Biochemist: The target is dihydroneopterin aldolase from Verrucomicrobiota: MTDTIEIRKLRVTTHIGVPDEERAAPQELLLSIVMTPQASFRHLGDDIAQTVDYYAVSLELEALAAEKPRKLIETLAADVADHLLSHHPLRRVDVLVEKFILPNTECVAVRTVREKVA

The starting nanobody, numbered sequentially along its chain, is: QVQLQESGGGLVQAGGSLRLSCTYSGQTSSIALLGWFRQAPGKERETVATILTEYDSTQYADAVKGRFTISRDNAKDTVYLEMNSLKPEDTAVYYCASVESPRGEPIKLNWGQGTQVTVSS

Folding the sequences together gives this model.
Amino acid sequence: MTDTIEIRKLRVTTHIGVPDEERAAPQELLLSIVMTPQASFRHLGDDIAQTVDYYAVSLELEALAAEKPRKLIETLAADVADHLLSHHPLRRVDVLVEKFILPNTECVAVRTVREKVA
Amino acid sequence: QVQLQESGGGLVQAGGSLRLSCTYSGQTSSIALLGWFRQAPGKERETVATILTEYDSTQYADAVKGRFTISRDNAKDTVYLEMNSLKPEDTAVYYCASVESPRGEPIKLNWGQGTQVTVSS
């Protein structure tokens, strides 16, 4: 199935970083999510209960990022993917996390793609 | 600033039911999402159920879907978690939380004190 729902460049505020002093202060990261729903768009019956509510997702991801500090952006990416697959009717998620820490690049990014196994 | 207070936890036999209540007060007009979370001993806190305040859309963790129901009473500023067919793995401290989404500002996440739910086998 090729139908996807995307959230692009969602700003989240979180405490992130391996050094304690970096993690002590809040940082803004960008989350970009591509979600493949279990149901085809043709079969939703124009019913929000049958689809992924991207407003709910955006609030959930902001809360997930704010909930606790993390050392690695890889951990945040994995936590986002796990949350989406266990709380929304998705077959596959593609999670991109962008961090703005290095002086000579636009960002450092990690990307994880997860599929629901059963 | 939102204040949250949970009640309704306790000890219950497997297969039983409980209803948790959470009253929210203070500056509540910017609350966009309310939810129940739980933390079992030695485990990370996890989302159980959420409800959007705009149109009362609900989401549930796979582990509780079909057994738990989140609902809201706007007149009483209260969110509920109806828990049925309880299992020993549902044993945890349950927290009420609110997500405020103030215009032009980062979200604010507020937590209640938690209420213990213990399900005996």

Structural biologist: Every structure and binding outcome here is a computed prediction rather than a measurement.

Biochemist: The binder's I107, in CDR3, rests against the target's E62. Does I107→V make it a weaker binder?

Structural biologist: Not weaker, just about equivalent in the prediction, so the starting design remains the parent. Valine still reaches E62, which suggests isoleucine's extra carbon is dispensable. Elsewhere, the binder's Y55, V99 and P106 pick up contacts with the target's Y55, A63 and T13, respectively, without a net benefit.

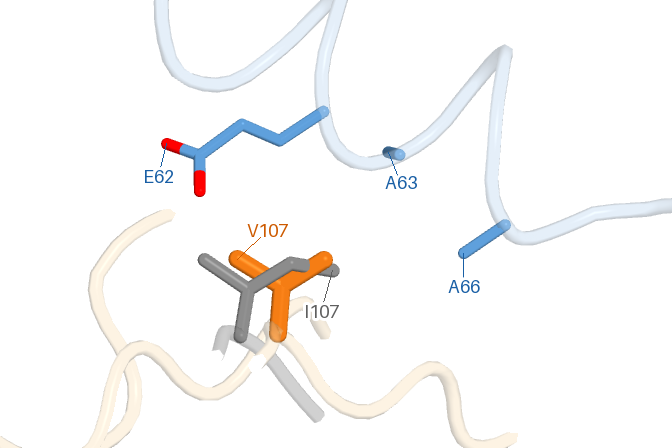
I107→V near the target's E62, A63 and A66, with the old side chain in gray, the new one in orange and target residues in blue. The close-ups each come from a single predicted structure, whose polar contacts are dashed; only those that persist from model to model count as bonds in the text.

Biochemist: S57, in CDR2, only grazes the target's D53. Before I put S57→K on an order sheet, does it hurt binding?

Structural biologist: No, it is predicted to help, and this variant becomes the parent. Lysine lies against the target's I48, A49 and D53, while the binder's Q59 gains contact with the target's H87, including a hydrogen bond to its backbone. The long side chain probably covers nonpolar surface that serine cannot reach. Its positive charge may also suit D53, though no salt bridge is seen.

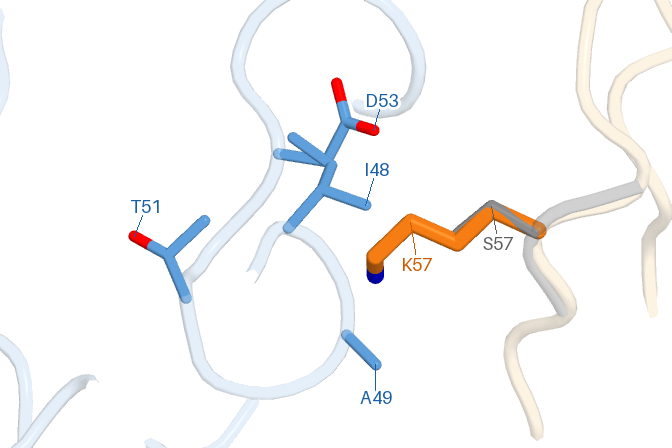
S57→K beside the target's I48, A49, T51 and D53.

Biochemist: L52 in CDR2 touches the target's Y55 and A56, and L109 in CDR3 touches its A63, A66 and E67. Were the binder to carry L52→I and L109→W, how would it fare?

Structural biologist: Likely far worse than the parent, with no reliable bound structure emerging. Isoleucine moves the branch closer to the backbone and tryptophan adds a large ring. Either could disturb the fit against the target's helix, and this pair cannot tell us which.

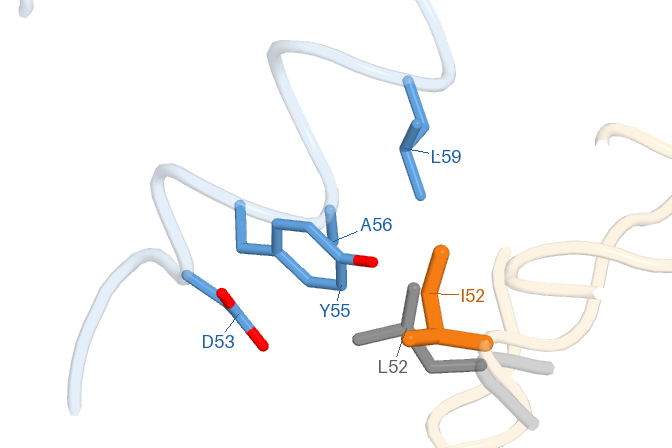
L52→I with the target's D53, Y55, A56 and L59.

Biochemist: Back at I107, which sits against the target's E62, can I107→L be regarded as beneficial?

Structural biologist: No, it is predicted to be severely detrimental, and the binder can no longer be placed with confidence. Leucine matches isoleucine in size and hydrophobicity, so shape is the likely issue. Isoleucine and valine both branch at the beta carbon, which may help set the conformation of CDR3, whereas leucine branches one carbon farther out.

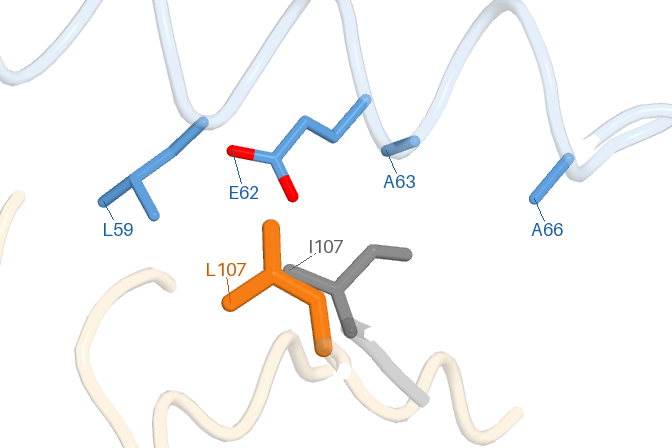
I107→L with the target's L59, E62, A63 and A66.

Biochemist: Which direction does binding move with L52→F, replacing the leucine that meets the target's Y55 and A56?

Structural biologist: Sharply downward, by the prediction. Phenylalanine keeps the target's Y55 but trades A56 for L59, and the binder's A32 loses its own contact with L59. The binder's K57 gains a hydrogen bond to the backbone of the target's I48, which does not compensate. I infer that the ring fits poorly in leucine's place and disturbs the neighboring CDR1 packing.

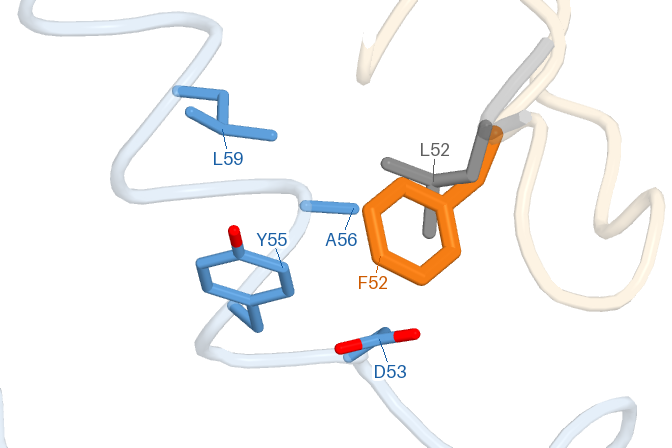
L52→F among the target's D53, Y55, A56 and L59.

Biochemist: I wonder about I107→H, in place of the isoleucine touching the target's E62. Is that a weaker binder?

Structural biologist: Yes, much weaker in the prediction, and its placement is uncertain. Histidine can hydrogen-bond to glutamate in principle, but a flat, polar ring is probably a poor stand-in for a compact, beta-branched side chain.

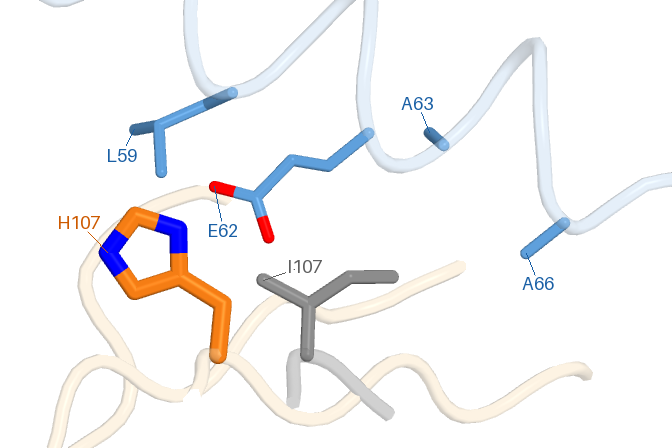
I107→H near the target's L59, E62, A63 and A66.

Biochemist: L33, in CDR1, leans on the target's L59. Does L33→W hurt binding?

Structural biologist: Yes, predicted binding suffers badly, and no trustworthy complex forms. Leucine against leucine is a good hydrophobic match. Tryptophan is hydrophobic too, but its rigid double ring may be too wide for the space.

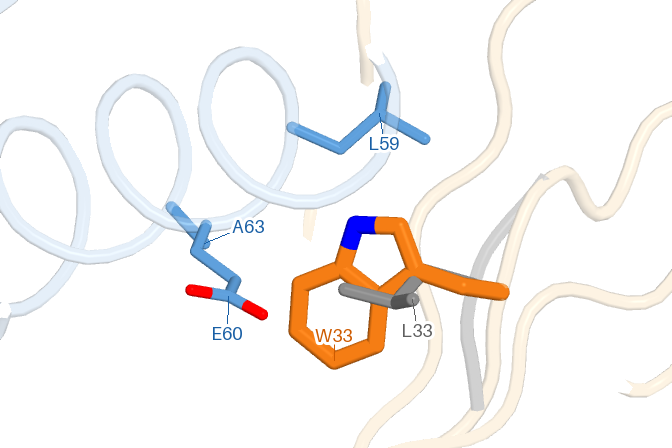
L33→W, laid onto the parent's pose, with the target's L59, E60 and A63.

Biochemist: L109 spans the target's A63, A66 and E67. How would a binder with L109→I compare with the parent?

Structural biologist: Likely worse. Isoleucine holds on to A63 but loses A66 and E67, and a new contact between the binder's I107 and A63 does not make up for it. Alanines leave shallow patches on a helix, and leucine, with its fork farther from the backbone, seems better shaped to reach across them.

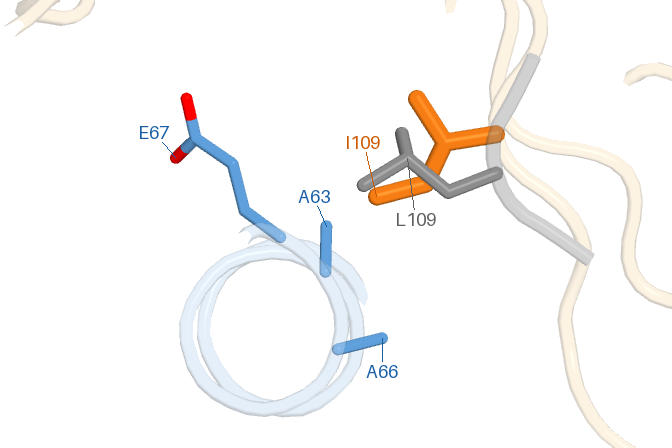
L109→I facing the target's A63, A66 and E67.

Biochemist: Is L33→R beneficial, given that the leucine contacts the target's L59?

Structural biologist: No, it is computed to be strongly detrimental, leaving the binding mode unresolved. The target's acidic E60 is close by, but the partner here is hydrophobic L59. Pressing a large, charged group against it probably costs more than any attraction returns.

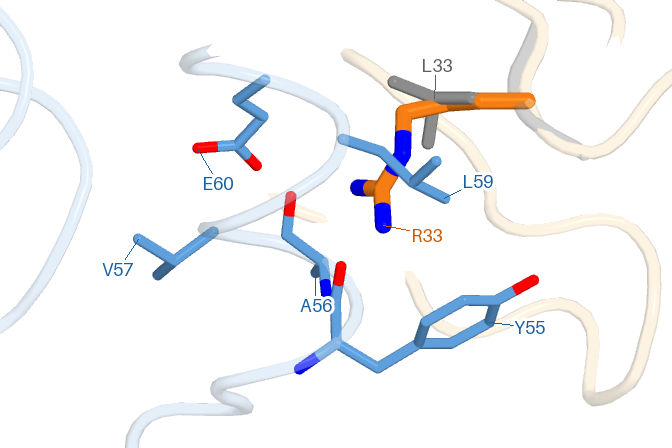
L33→R, laid onto the parent's pose, with the target's Y55, A56, V57, L59 and E60.

Biochemist: E54 in CDR2 just brushes the target's Y55, while L109 covers the target's A63, A66 and E67. Which way does binding go with E54→I plus L109→W?

Structural biologist: Far downward in the prediction, without a dependable bound structure. Both pairs containing L109→W fare badly, which makes its bulk a suspect. It never appears alone, though, and removing the charge at position 54 could also matter.

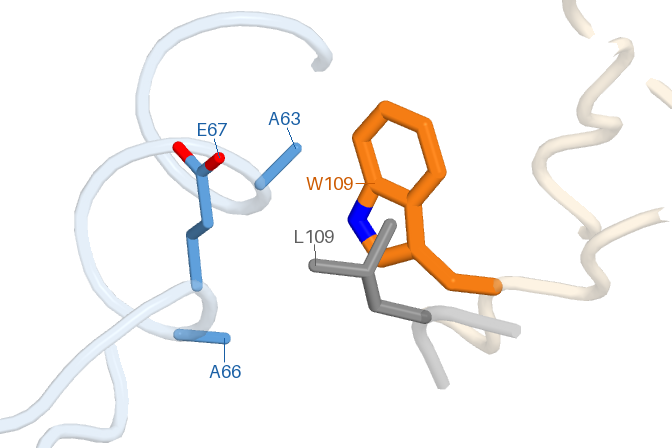
L109→W beside the target's A63, A66 and E67.

Biochemist: Does I107→R, at the isoleucine lying against the target's E62, weaken the binder?

Structural biologist: Yes, the predicted weakening is large, and the model cannot settle on a complex. Arginine beside glutamate suggests a salt bridge, but touching an acidic residue need not mean facing its charge. Position 107 seems to depend on compact shape more than on charge pairing.

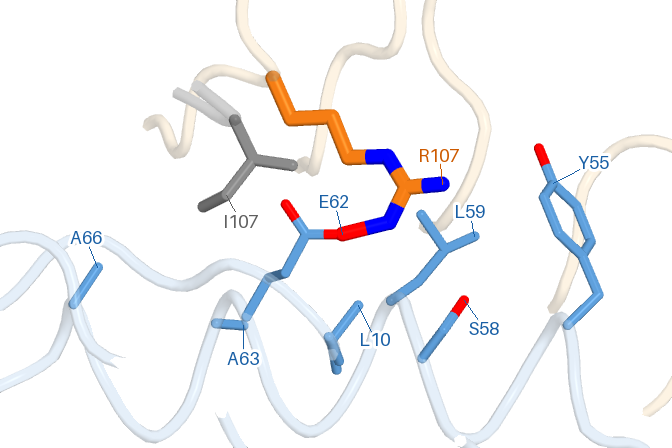
I107→R with the target's L10, Y55, S58, L59, E62, A63 and A66.

Biochemist: A32 and L33 in CDR1 both touch the target's L59. Before I order A32→N with L33→M, does the pair hurt binding?

Structural biologist: No, the pair is predicted to help, and it joins K57 in the new parent. Both residues keep L59, while N32 adds a hydrogen bond to the target's Y55 and M33 extends to its E60. In CDR3, S101 gains a hydrogen bond to the target's E62, P106 meets its T13 and I107 meets its A63. The binder's T47 does lose contact with the target's H83, and Q59 loses its hydrogen bond to H88.

Asparagine supplies a small polar group, and slender, uncharged methionine may fit where tryptophan and arginine apparently cannot. Since they arrive together, neither can be given the credit.

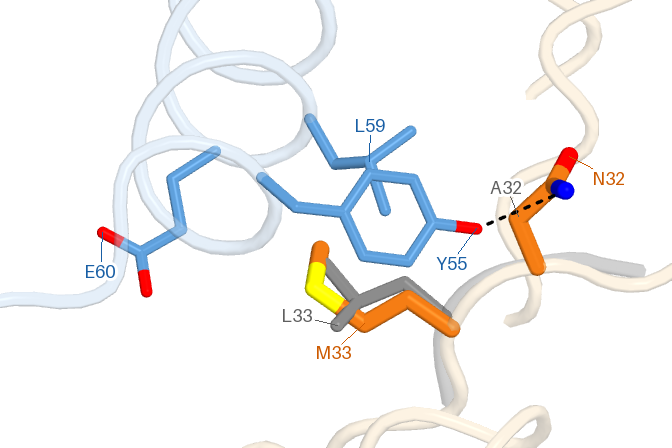
A32→N and L33→M with the target's Y55, L59 and E60.

Biochemist: N32 now hydrogen-bonds to the target's Y55 and touches its L59. The binder's own Y55, in CDR2, hydrogen-bonds to the target's D53 and lies against the target's Y55. How would N32→H with Y55→L fare?

Structural biologist: Likely far worse than the parent, with no convincing docked arrangement. Leucine has no hydroxyl to offer D53, and histidine is larger than asparagine, with different hydrogen-bond geometry. Either change, or both, could be responsible.

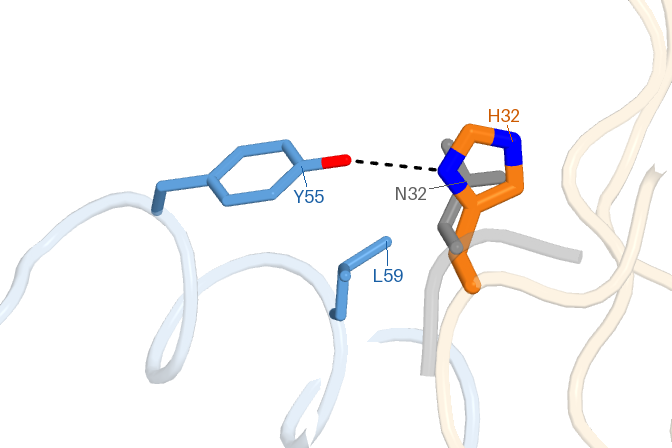
N32→H near the target's Y55 and L59.

Biochemist: In this parent, I107 contacts both E62 and A63 of the target. Can I107→K be considered beneficial?

Structural biologist: No, it is predicted to be very detrimental, and the binder's position becomes unreliable. Lysine echoes arginine, which suggests that a long, positive side chain cannot replace the branched one, even beside a glutamate.

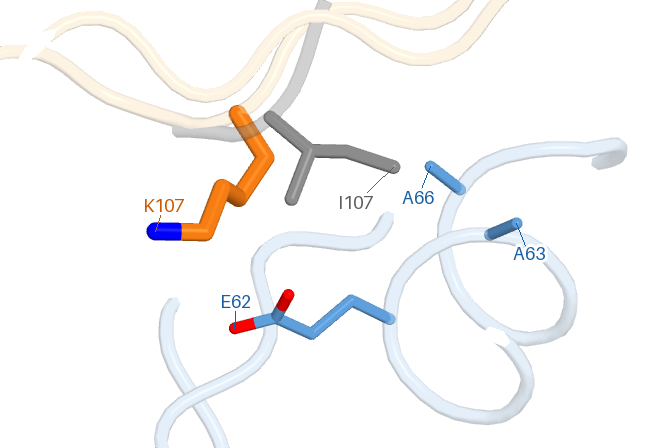
I107→K with the target's E62, A63 and A66.

Biochemist: With that same isoleucine on the target's E62 and A63, which direction does I107→V move binding in the present parent?

Structural biologist: Upward, in the prediction, so V107 is carried forward with N32, M33 and K57. Valine keeps E62 and lets go of A63, so the contacts do not explain the gain. It preserves the beta branch, and its smaller size may suit the altered interface. The same substitution is about neutral in the starting design, so its value appears to depend on the other residues.

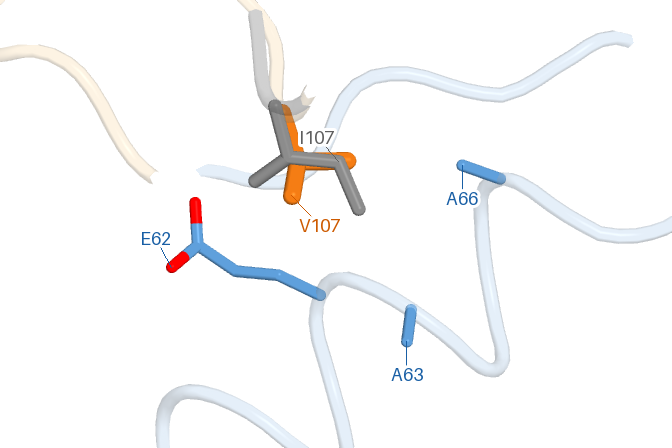
I107→V beside the target's E62, A63 and A66.

Biochemist: K57 lies along the target's I48, A49 and D53. I wonder whether K57→S, restoring the original residue, gives a weaker binder.

Structural biologist: Yes, a far weaker one by the prediction, lacking any well-supported bound structure. Serine is presumably too short to cover that patch. This reversal agrees with the earlier gain from lysine, although the contacts do not explain why serine is so costly now when the starting design tolerates it.

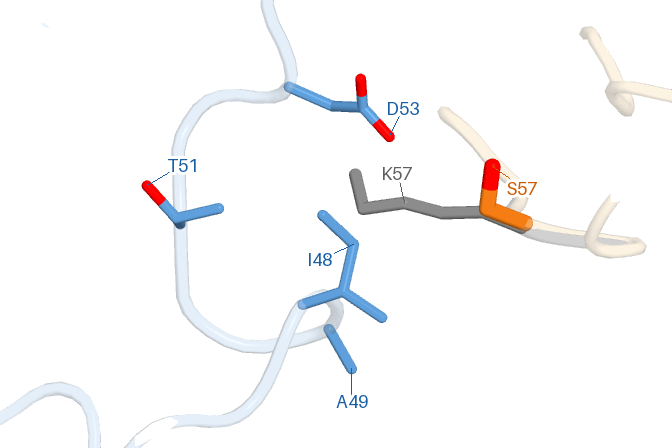
K57→S, laid onto the parent's pose, with the target's I48, A49, T51 and D53.

Biochemist: S101, in CDR3, hydrogen-bonds to the target's E62. Does S101→E hurt binding?

Structural biologist: Yes, predicted binding suffers, and the parent stays. Glutamate touches the target's L59 and E62, but the hydrogen bond is gone and its negative charge sits close to that of E62. Repulsion probably outweighs the added packing.

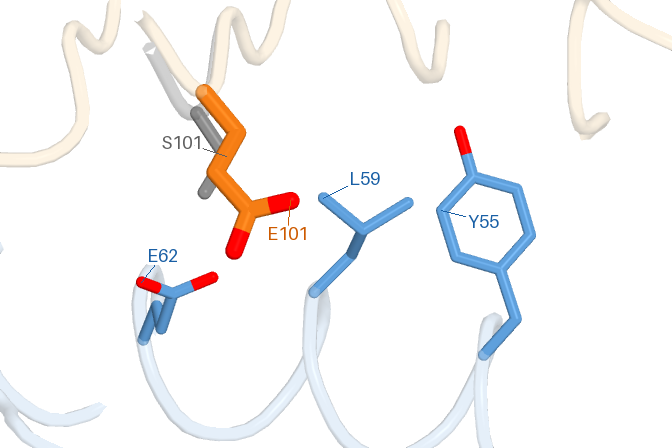
S101→E near the target's Y55, L59 and E62.

Biochemist: Which design comes out best overall?

Structural biologist: The one carrying A32→N, L33→M, S57→K and I107→V. It is predicted to bind far better than the start, with a confidently modelled interface, and its sequence is: QVQLQESGGGLVQAGGSLRLSCTYSGQTSSINMLGWFRQAPGKERETVATILTEYDKTQYADAVKGRFTISRDNAKDTVYLEMNSLKPEDTAVYYCASVESPRGEPVKLNWGQGTQVTVSS

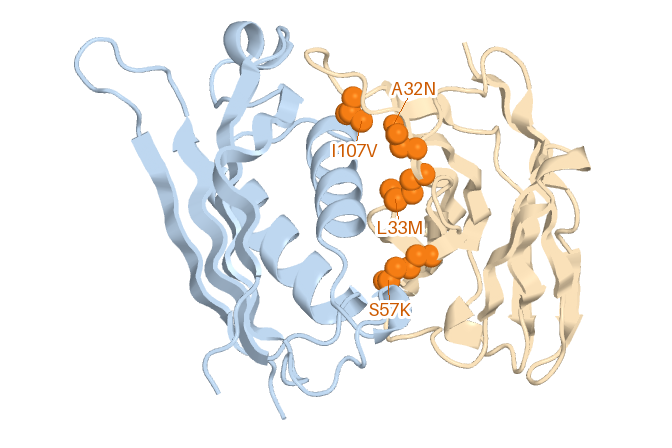
The final complex, with the target in pale blue, the binder in pale orange and the side chains that differ from the start as orange spheres.

Biochemist: What does this target want from a binder?

Structural biologist: The predictions favor closely fitted, modestly sized side chains along the target's helical face from Y55 to E67. On the binder, that means leucine at 52 against Y55 and A56, leucine at 109 across A63, A66 and E67, and a beta-branched residue at 107 against E62, preferably valine in this background. Asparagine at 32 and methionine at 33 are favored as a pair around the target's L59.

They also favor lysine at 57, reaching the target's I48, A49 and D53, and serine at 101, hydrogen-bonding to its E62. The binder's Y55 hydrogen-bonds to the target's D53, though its contribution is never isolated.

The framework supplies further modelled contacts, none probed by substitution. The binder's E44, R45 and D62 form salt bridges with the target's K68, E67 and K116, respectively, and its W111 rests on E67. The binder's T47, A61 and D62, with Q59 from CDR2, engage the target's stretch from S86 to H88.

The predictions disfavor tryptophan or arginine at 33, phenylalanine at 52, serine at 57, glutamate at 101 and isoleucine at 109, with tryptophan there under suspicion. At 107 they disfavor leucine, histidine, lysine and arginine, where shape appears to count for more than the nearby negative charge.